Reading side-chain swaps in a minibinder for a Rubritalea VOC domain-containing protein

The target, a VOC domain-containing protein from Rubritalea or possibly one domain of it: MCFHDVVCQLGQINDYKIMKTMNQDIRKQHGAVCWGELSTTDPKAAAEFYGKVFGWTSKVTTLENGSGDYTCFATRDGAEVAGAMEPQCEEAPNYWGIYMNVDNVDAIVAKTVELGGKVLVEAFDCPEAGRIAYLADPQGAVFAVIQSLD

The starting design, a minibinder of 91 residues: ERIKSKKKRDVFLLLYVKYNGLVIPARMFFKNAKPELYKDEDGNSVLIIRYKDREIRFIIEDGIITVEVDGKERTYRATLKKGKIFLEPLN

The site lay mostly on target strands and nearby loops. It offered a largely hydrophobic patch, including target L120, V121, F124, Y134 and V142, charged groups at target E122, D125 and R131, and a loop running from target E86 to P93. The binder approached mainly with its first two strands and the turn between them.

All structures and effects here came from computer prediction, without experimental confirmation. A script chose the swaps, which were always in the binder. Each mutant was built on and compared with the baseline, the best design up to that point.

Predicted binding after L22→P deteriorated sharply. In the second strand, L22 had rested against target P93, Y95 and V142, whereas the mutant could not be placed on the target with confidence. Proline lacks both the reach of leucine and a backbone NH, so it may have disturbed the strand as well as the packing. The swap was dropped.

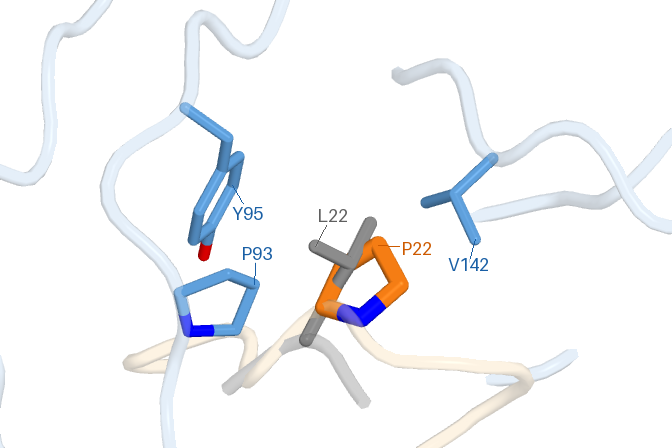
L22→P near target P93, Y95 and V142, with the old side chain in gray, the new one in orange and target residues in blue. In every panel, a dashed line is a polar contact in that particular model; the text follows the consensus of the predictions, so the two can differ.

Binding-wise, the L14→F/G21→S/M28→A mutant was predicted to be severely impaired, and it was discarded. L14 in the first strand had only grazed target S67, and G21 in the turn had brushed target E91, A92 and P93. M28 in the second strand had lain against target F124. No reliable complex emerged. Alanine gives up methionine's cover of an aromatic ring, and turns often depend on glycine's flexibility, but no single swap could be blamed.

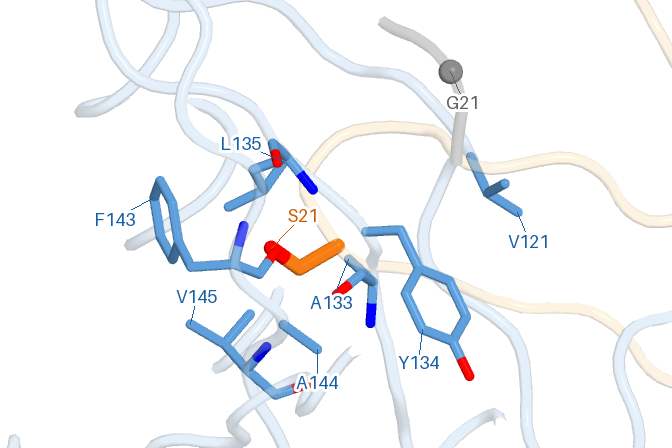
G21→S overlaid on the baseline's pose, with target V121, Y134, F143 and their neighbors.

The A26→I swap seemed to help predicted binding. From the second strand, alanine had reached only target V121, while isoleucine also met target F124 and Y134. A branched hydrophobic side chain suits a strand and probably filled space that the methyl group had left empty. Elsewhere, binder R54 gained packing against target D125, while binder V23 lost target C89 and binder N91 lost its backbone hydrogen bond to target K118. This mutant became the baseline.

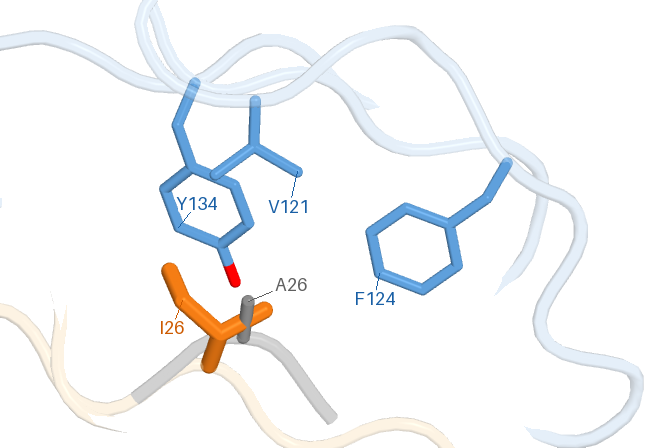
A26→I beside target V121, F124 and Y134.

Modelled binding after V17→A/D70→E/F86→N fell steeply. V17 in the first strand had lightly touched target V121, D70 in a loop had formed a salt bridge with target R131, and F86 in the eighth strand had leaned on target C89. The mutant's placement was uncertain. Glutamate kept the charge, so lost hydrophobic bulk at 17 and 86 was a plausible cause, though an unproven one. None of the swaps was kept.

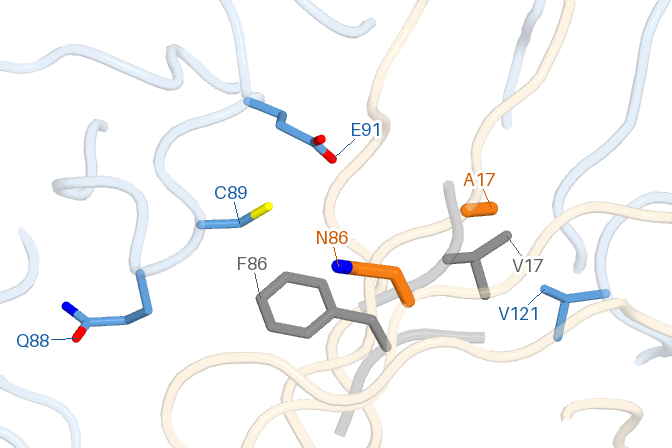
F86→N and V17→A with target Q88, C89, E91 and V121.

The I56→M mutant was improved in predicted binding. Isoleucine in the fifth strand had made no consistent contact, and the longer, more flexible methionine just reached target A123 and F124. Binder V69 also settled against target E122, while binder D70 came near the like-charged target D106. These small, mixed changes did not fully explain the gain. M56 joined the baseline.

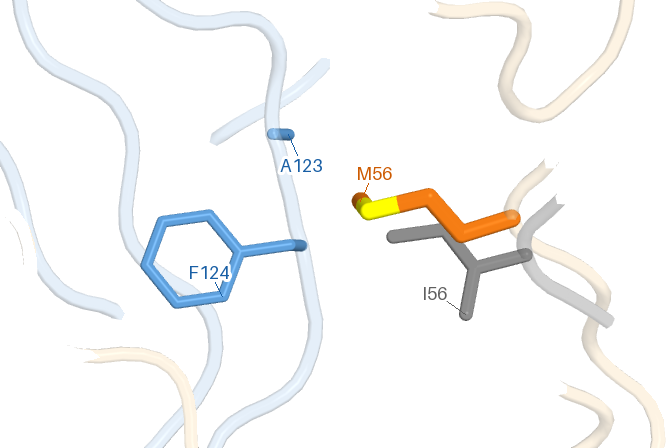
I56→M next to target A123 and F124.

The Y19→R swap seemed to hurt badly in the prediction. In the first strand, tyrosine had nestled among target K118, L120, A136, G140 and V142, and with arginine no dependable binding arrangement was found. Replacing a flat ring with a positive charge, in mostly nonpolar surroundings and beside a lysine, was probably costly. Y19 stayed.

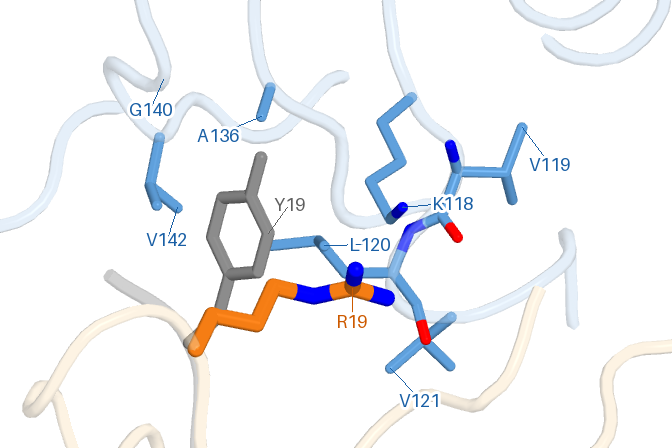
Y19→R superimposed on the baseline's pose, among target K118, L120, A136, G140 and V142.

Computed binding after P25→G/R27→K/F29→Y deteriorated. All three positions lay in the second strand. Glycine gave up proline's contact with target P87. Lysine still lay against target M85 but lacked arginine's hydrogen bond to the backbone of target E86. Tyrosine, much like phenylalanine, only skimmed target D125, C126 and P127. The losses at 25 and 27 offered the likelier explanation, and the baseline stood.

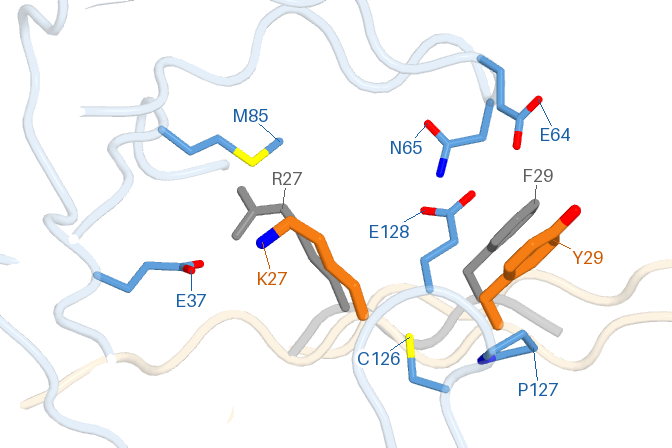
R27→K and F29→Y with target N65, M85, C126 and P127.

For the K31→N mutant, predicted binding was essentially unchanged. Both side chains at this loop position rested on target P127, suggesting that the contact needed neither lysine's length nor its charge. Binder V69 lost touch with target E122 at no evident cost. The baseline kept K31.

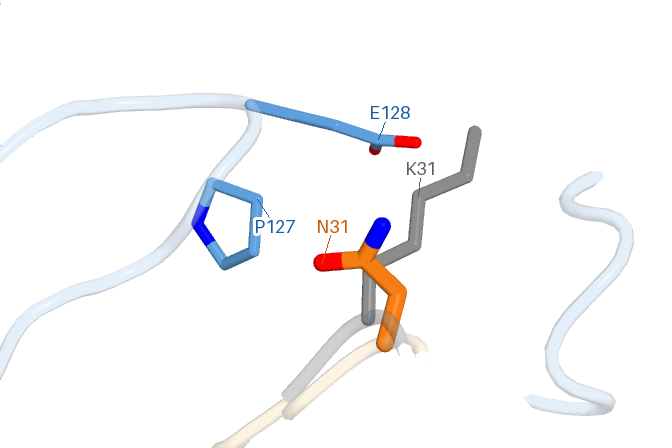
K31→N beside target P127 and E128.

The R54→E/K72→N/R74→K swaps seemed to do heavy damage to modelled binding. In the fifth strand, R54 had paired with target D125 while sitting near target R131. Glutamate reversed this, pairing with the arginine and facing the aspartate's like charge. In the seventh strand, N72 scarcely reached target E122, against which lysine had packed. K74 touched target V119 and L120 and hydrogen-bonded to the V119 backbone, but lacked the salt bridge R74 had made with target E122. Binder D70 also lost its bridge to target R131. Stripping partners from the target's acidic residues plausibly outweighed the new contacts, and the mutant was set aside.

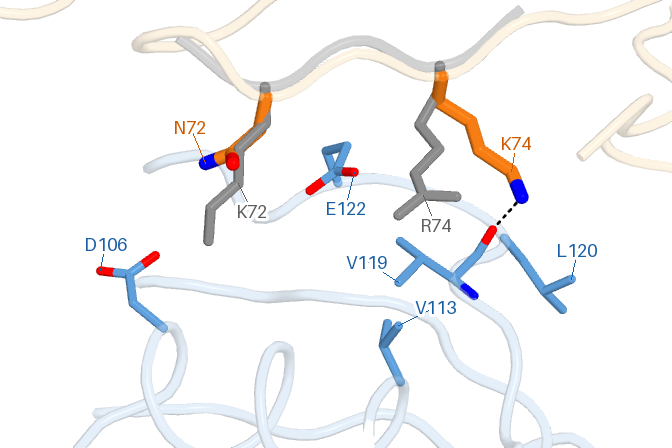
R74→K and K72→N near target V119, L120 and E122.

Predicted binding after Y19→R/I26→L/R74→Y dropped a long way, and the baseline remained. The swaps replaced the ring beside target L120 and V142, the isoleucine against target V121, F124 and Y134, and the arginine paired with target E122. No trustworthy complex was obtained. Because Y19→R alone had done as much, this mutant said little about leucine at 26 or tyrosine at 74.

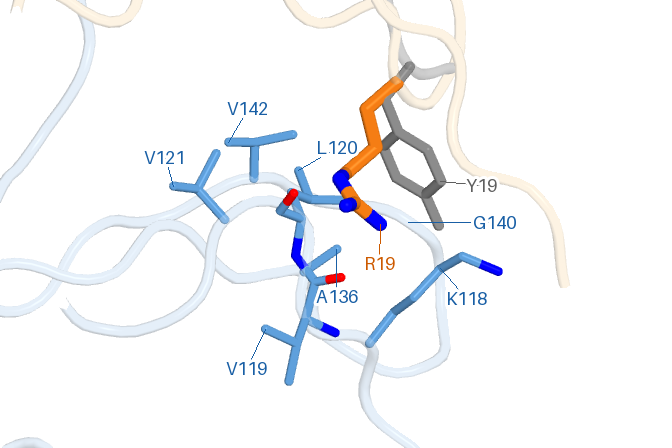
Y19→R laid over the baseline's pose, with target K118, L120, A136, G140 and V142.

The V17→I/Y51→R/M56→P/Y76→W mutant was expected to bind far less well. V17 and M56 had made only light contacts, but Y51 in the fourth strand had packed against target D125, and Y76 in the seventh had hydrogen-bonded to the backbone of target L120. The mutant had no well-defined position on the target. Proline within a strand and the loss of the Y76 hydroxyl were both reasonable suspects. None of these swaps went forward.

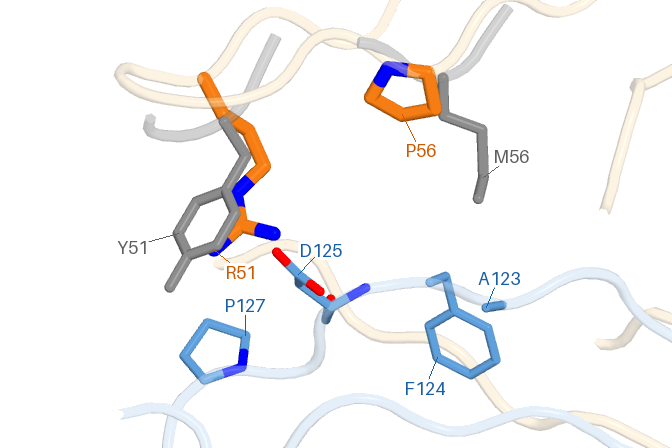
Y51→R and M56→P mapped onto the baseline's pose, near target A123, F124, D125 and P127.

The I26→P swap seemed to hurt predicted binding greatly. Proline still touched target V121, F124 and Y134, just as isoleucine had. The losses appeared elsewhere: the salt bridges from binder R54 to target D125 and from binder D70 to target R131, and the packing of binder K72 against target E122. Proline may have distorted the second strand and shifted the wider interface, so keeping the same neighbors did not mean keeping the same fit. I26 was retained.

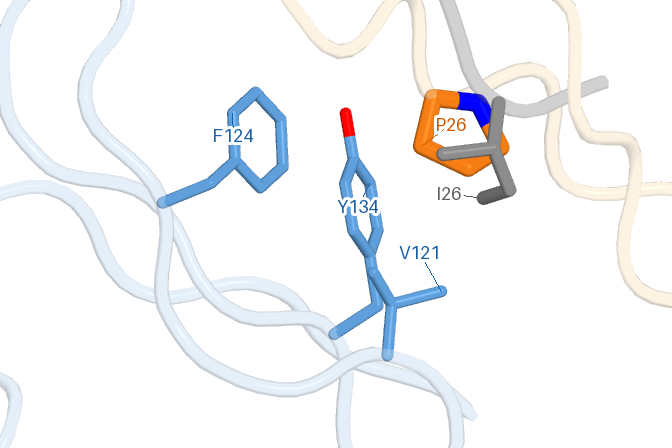
I26→P facing target V121, F124 and Y134.

Modelled binding after R54→N/K81→R/F86→G deteriorated. Asparagine reduced the salt bridge with target D125 to a hydrogen bond, and glycine abandoned the contact with target C89. In the seventh strand, R81 preserved lysine's salt bridge with target E91. New packing of binder L14 against target S67 and M85, and of binder R27 against target Y70, evidently did not compensate. The changes at 54 and 86 were the more probable causes, and the mutant was not kept.

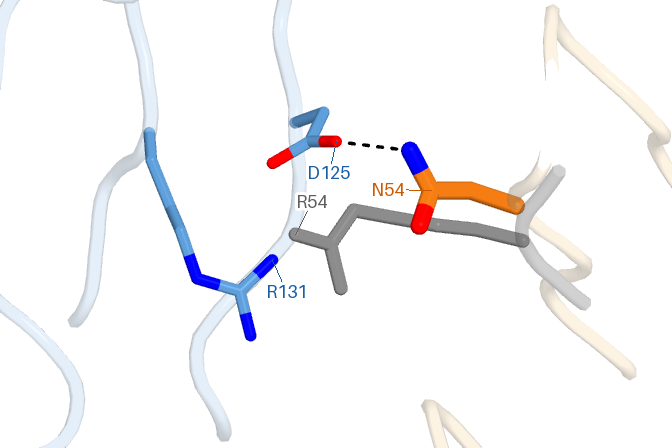
R54→N with target D125 and R131.

Binding-wise, the F29→Y/K34→E/V69→A mutant was predicted to be improved. Tyrosine now packed against target N65 and P127, which phenylalanine had only brushed, and a ring with a polar tip could suit that mixed surface. Position 34 in the third strand had no steady contact before or after. Alanine in the sixth strand gave up valine's contact with target E122, and binder K84 lost target Q88. F29→Y had also appeared in a weaker mutant, so it could not be credited alone. All three swaps entered the baseline.

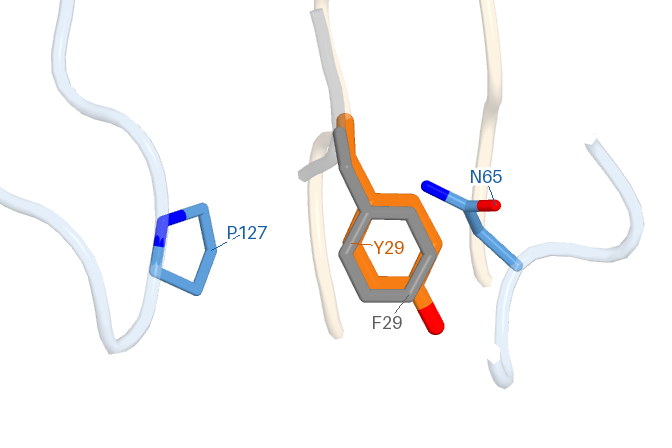
F29→Y alongside target N65 and P127.

The N20→H/V23→I/Y76→M swaps seemed to hurt considerably in the model. N20 in the turn had hydrogen-bonded to the backbone of target G140, which histidine merely grazed. I23 in the second strand kept target E91 and A92 but lost P93. M76 packed against target L120 without tyrosine's hydrogen bond to its backbone. Binder Y51 gained a hydrogen bond to the target D125 backbone, but binder L22, I24 and I26 lost target Y95, Y134 and F124, respectively. The missing hydrogen bonds may have helped seat that hydrophobic strand. The baseline held.

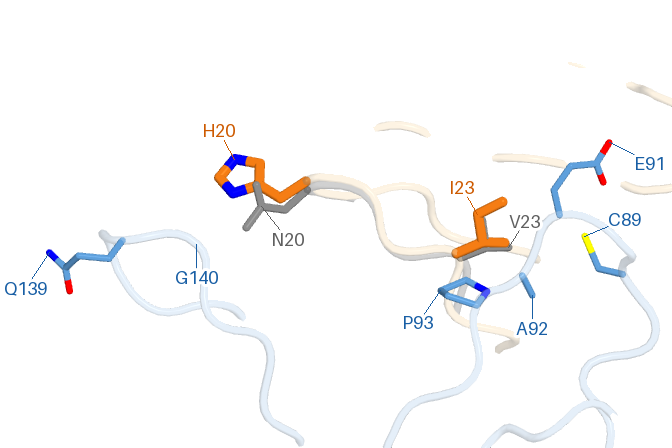
V23→I and N20→H near target E91, A92, P93, Q139 and G140.

Predicted binding after V23→D/R27→G/R74→W/K84→L declined drastically, and the mutant was discarded. The swaps put a negative charge beside target E91, removed the side chain that had engaged target M85 and E86, and took away the salt bridge to target E122. They also replaced a lysine in the eighth strand that had touched target C89. With no credible complex to inspect, these possible costs could not be separated.

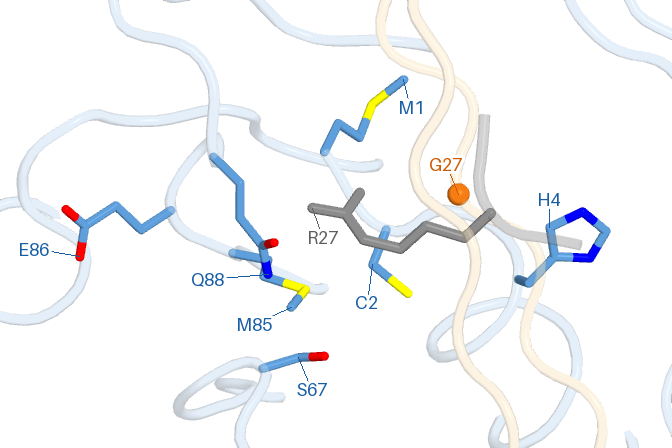
R27→G with target S67, M85, E86 and Q88.

The R9→K/D70→N/A78→S/L80→I mutant was improved in computed binding. Position 9 in a loop and positions 78 and 80 in the seventh strand made no steady target contact in either form. N70 exchanged aspartate's salt bridge with target R131 for hydrogen bonds to target E122, R131 and the A123 backbone. A neutral amide both donates and accepts hydrogen bonds, which may suit a spot surrounded by both charges, although this swap was not tested alone. Binder K52 also gained a salt bridge with target D125, and binder R54 packed against target R131. All four swaps were carried forward.

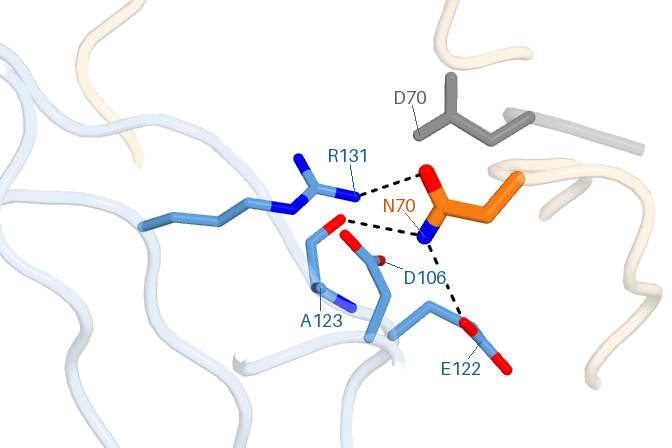
D70→N among target D106, E122, A123 and R131.

On this baseline, the K31→N swap seemed to make no real difference to predicted binding. Asparagine again kept the contact with target P127. Binder Y51 gained packing on that proline, while binder K52 lost its salt bridge with target D125. Lysine remained at 31.

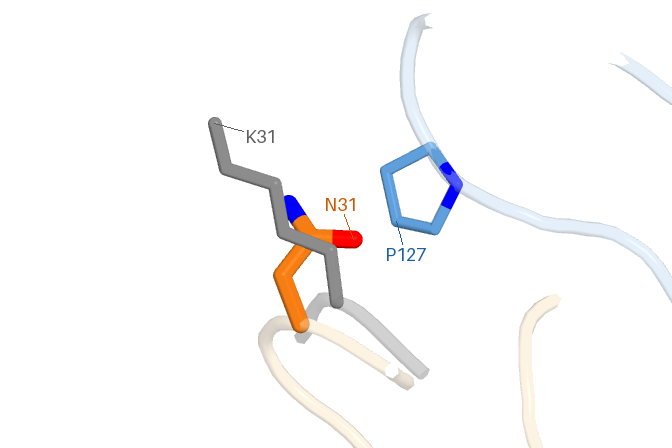
K31→N next to target P127.

The best design overall carried R9→K/A26→I/F29→Y/K34→E/I56→M/V69→A/D70→N/A78→S/L80→I. It was predicted to bind far better than the starting design, with a confidently modelled interface.

Its sequence: ERIKSKKKKDVFLLLYVKYNGLVIPIRMYFKNAEPELYKDEDGNSVLIIRYKDREMRFIIEDGIITVEANGKERTYRSTIKKGKIFLEPLN

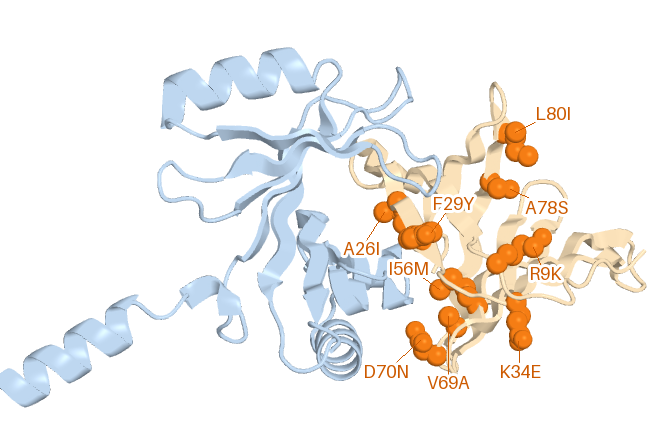
The whole final complex, with the target in pale blue, the binder in pale orange and side chains that differ from the start as orange spheres.

Taken together, the predictions favored a binder that covered the target's hydrophobic patch from intact strands. The clearest evidence came from single swaps: the aromatic Y19 against target L120 and V142, leucine at 22 near target V142, isoleucine at 26 against target V121, F124 and Y134, and methionine at 56. Binder M28, Y29 and F86 added packing, though they were only tested alongside other swaps.

Around that center, on similarly indirect evidence, the predictions favored hydrogen bonds from binder N20, R27 and Y76 to the backbone at target G140, E86 and L120. They also favored arginines at 54 and 74 facing target D125 and E122, and a neutral amide at 70 between target E122 and R131. Position 31 accepted either lysine or asparagine. They argued against proline at 22 or 26, arginine at 19, and combinations that removed the backbone hydrogen bonds or left the target's acidic residues without positive partners.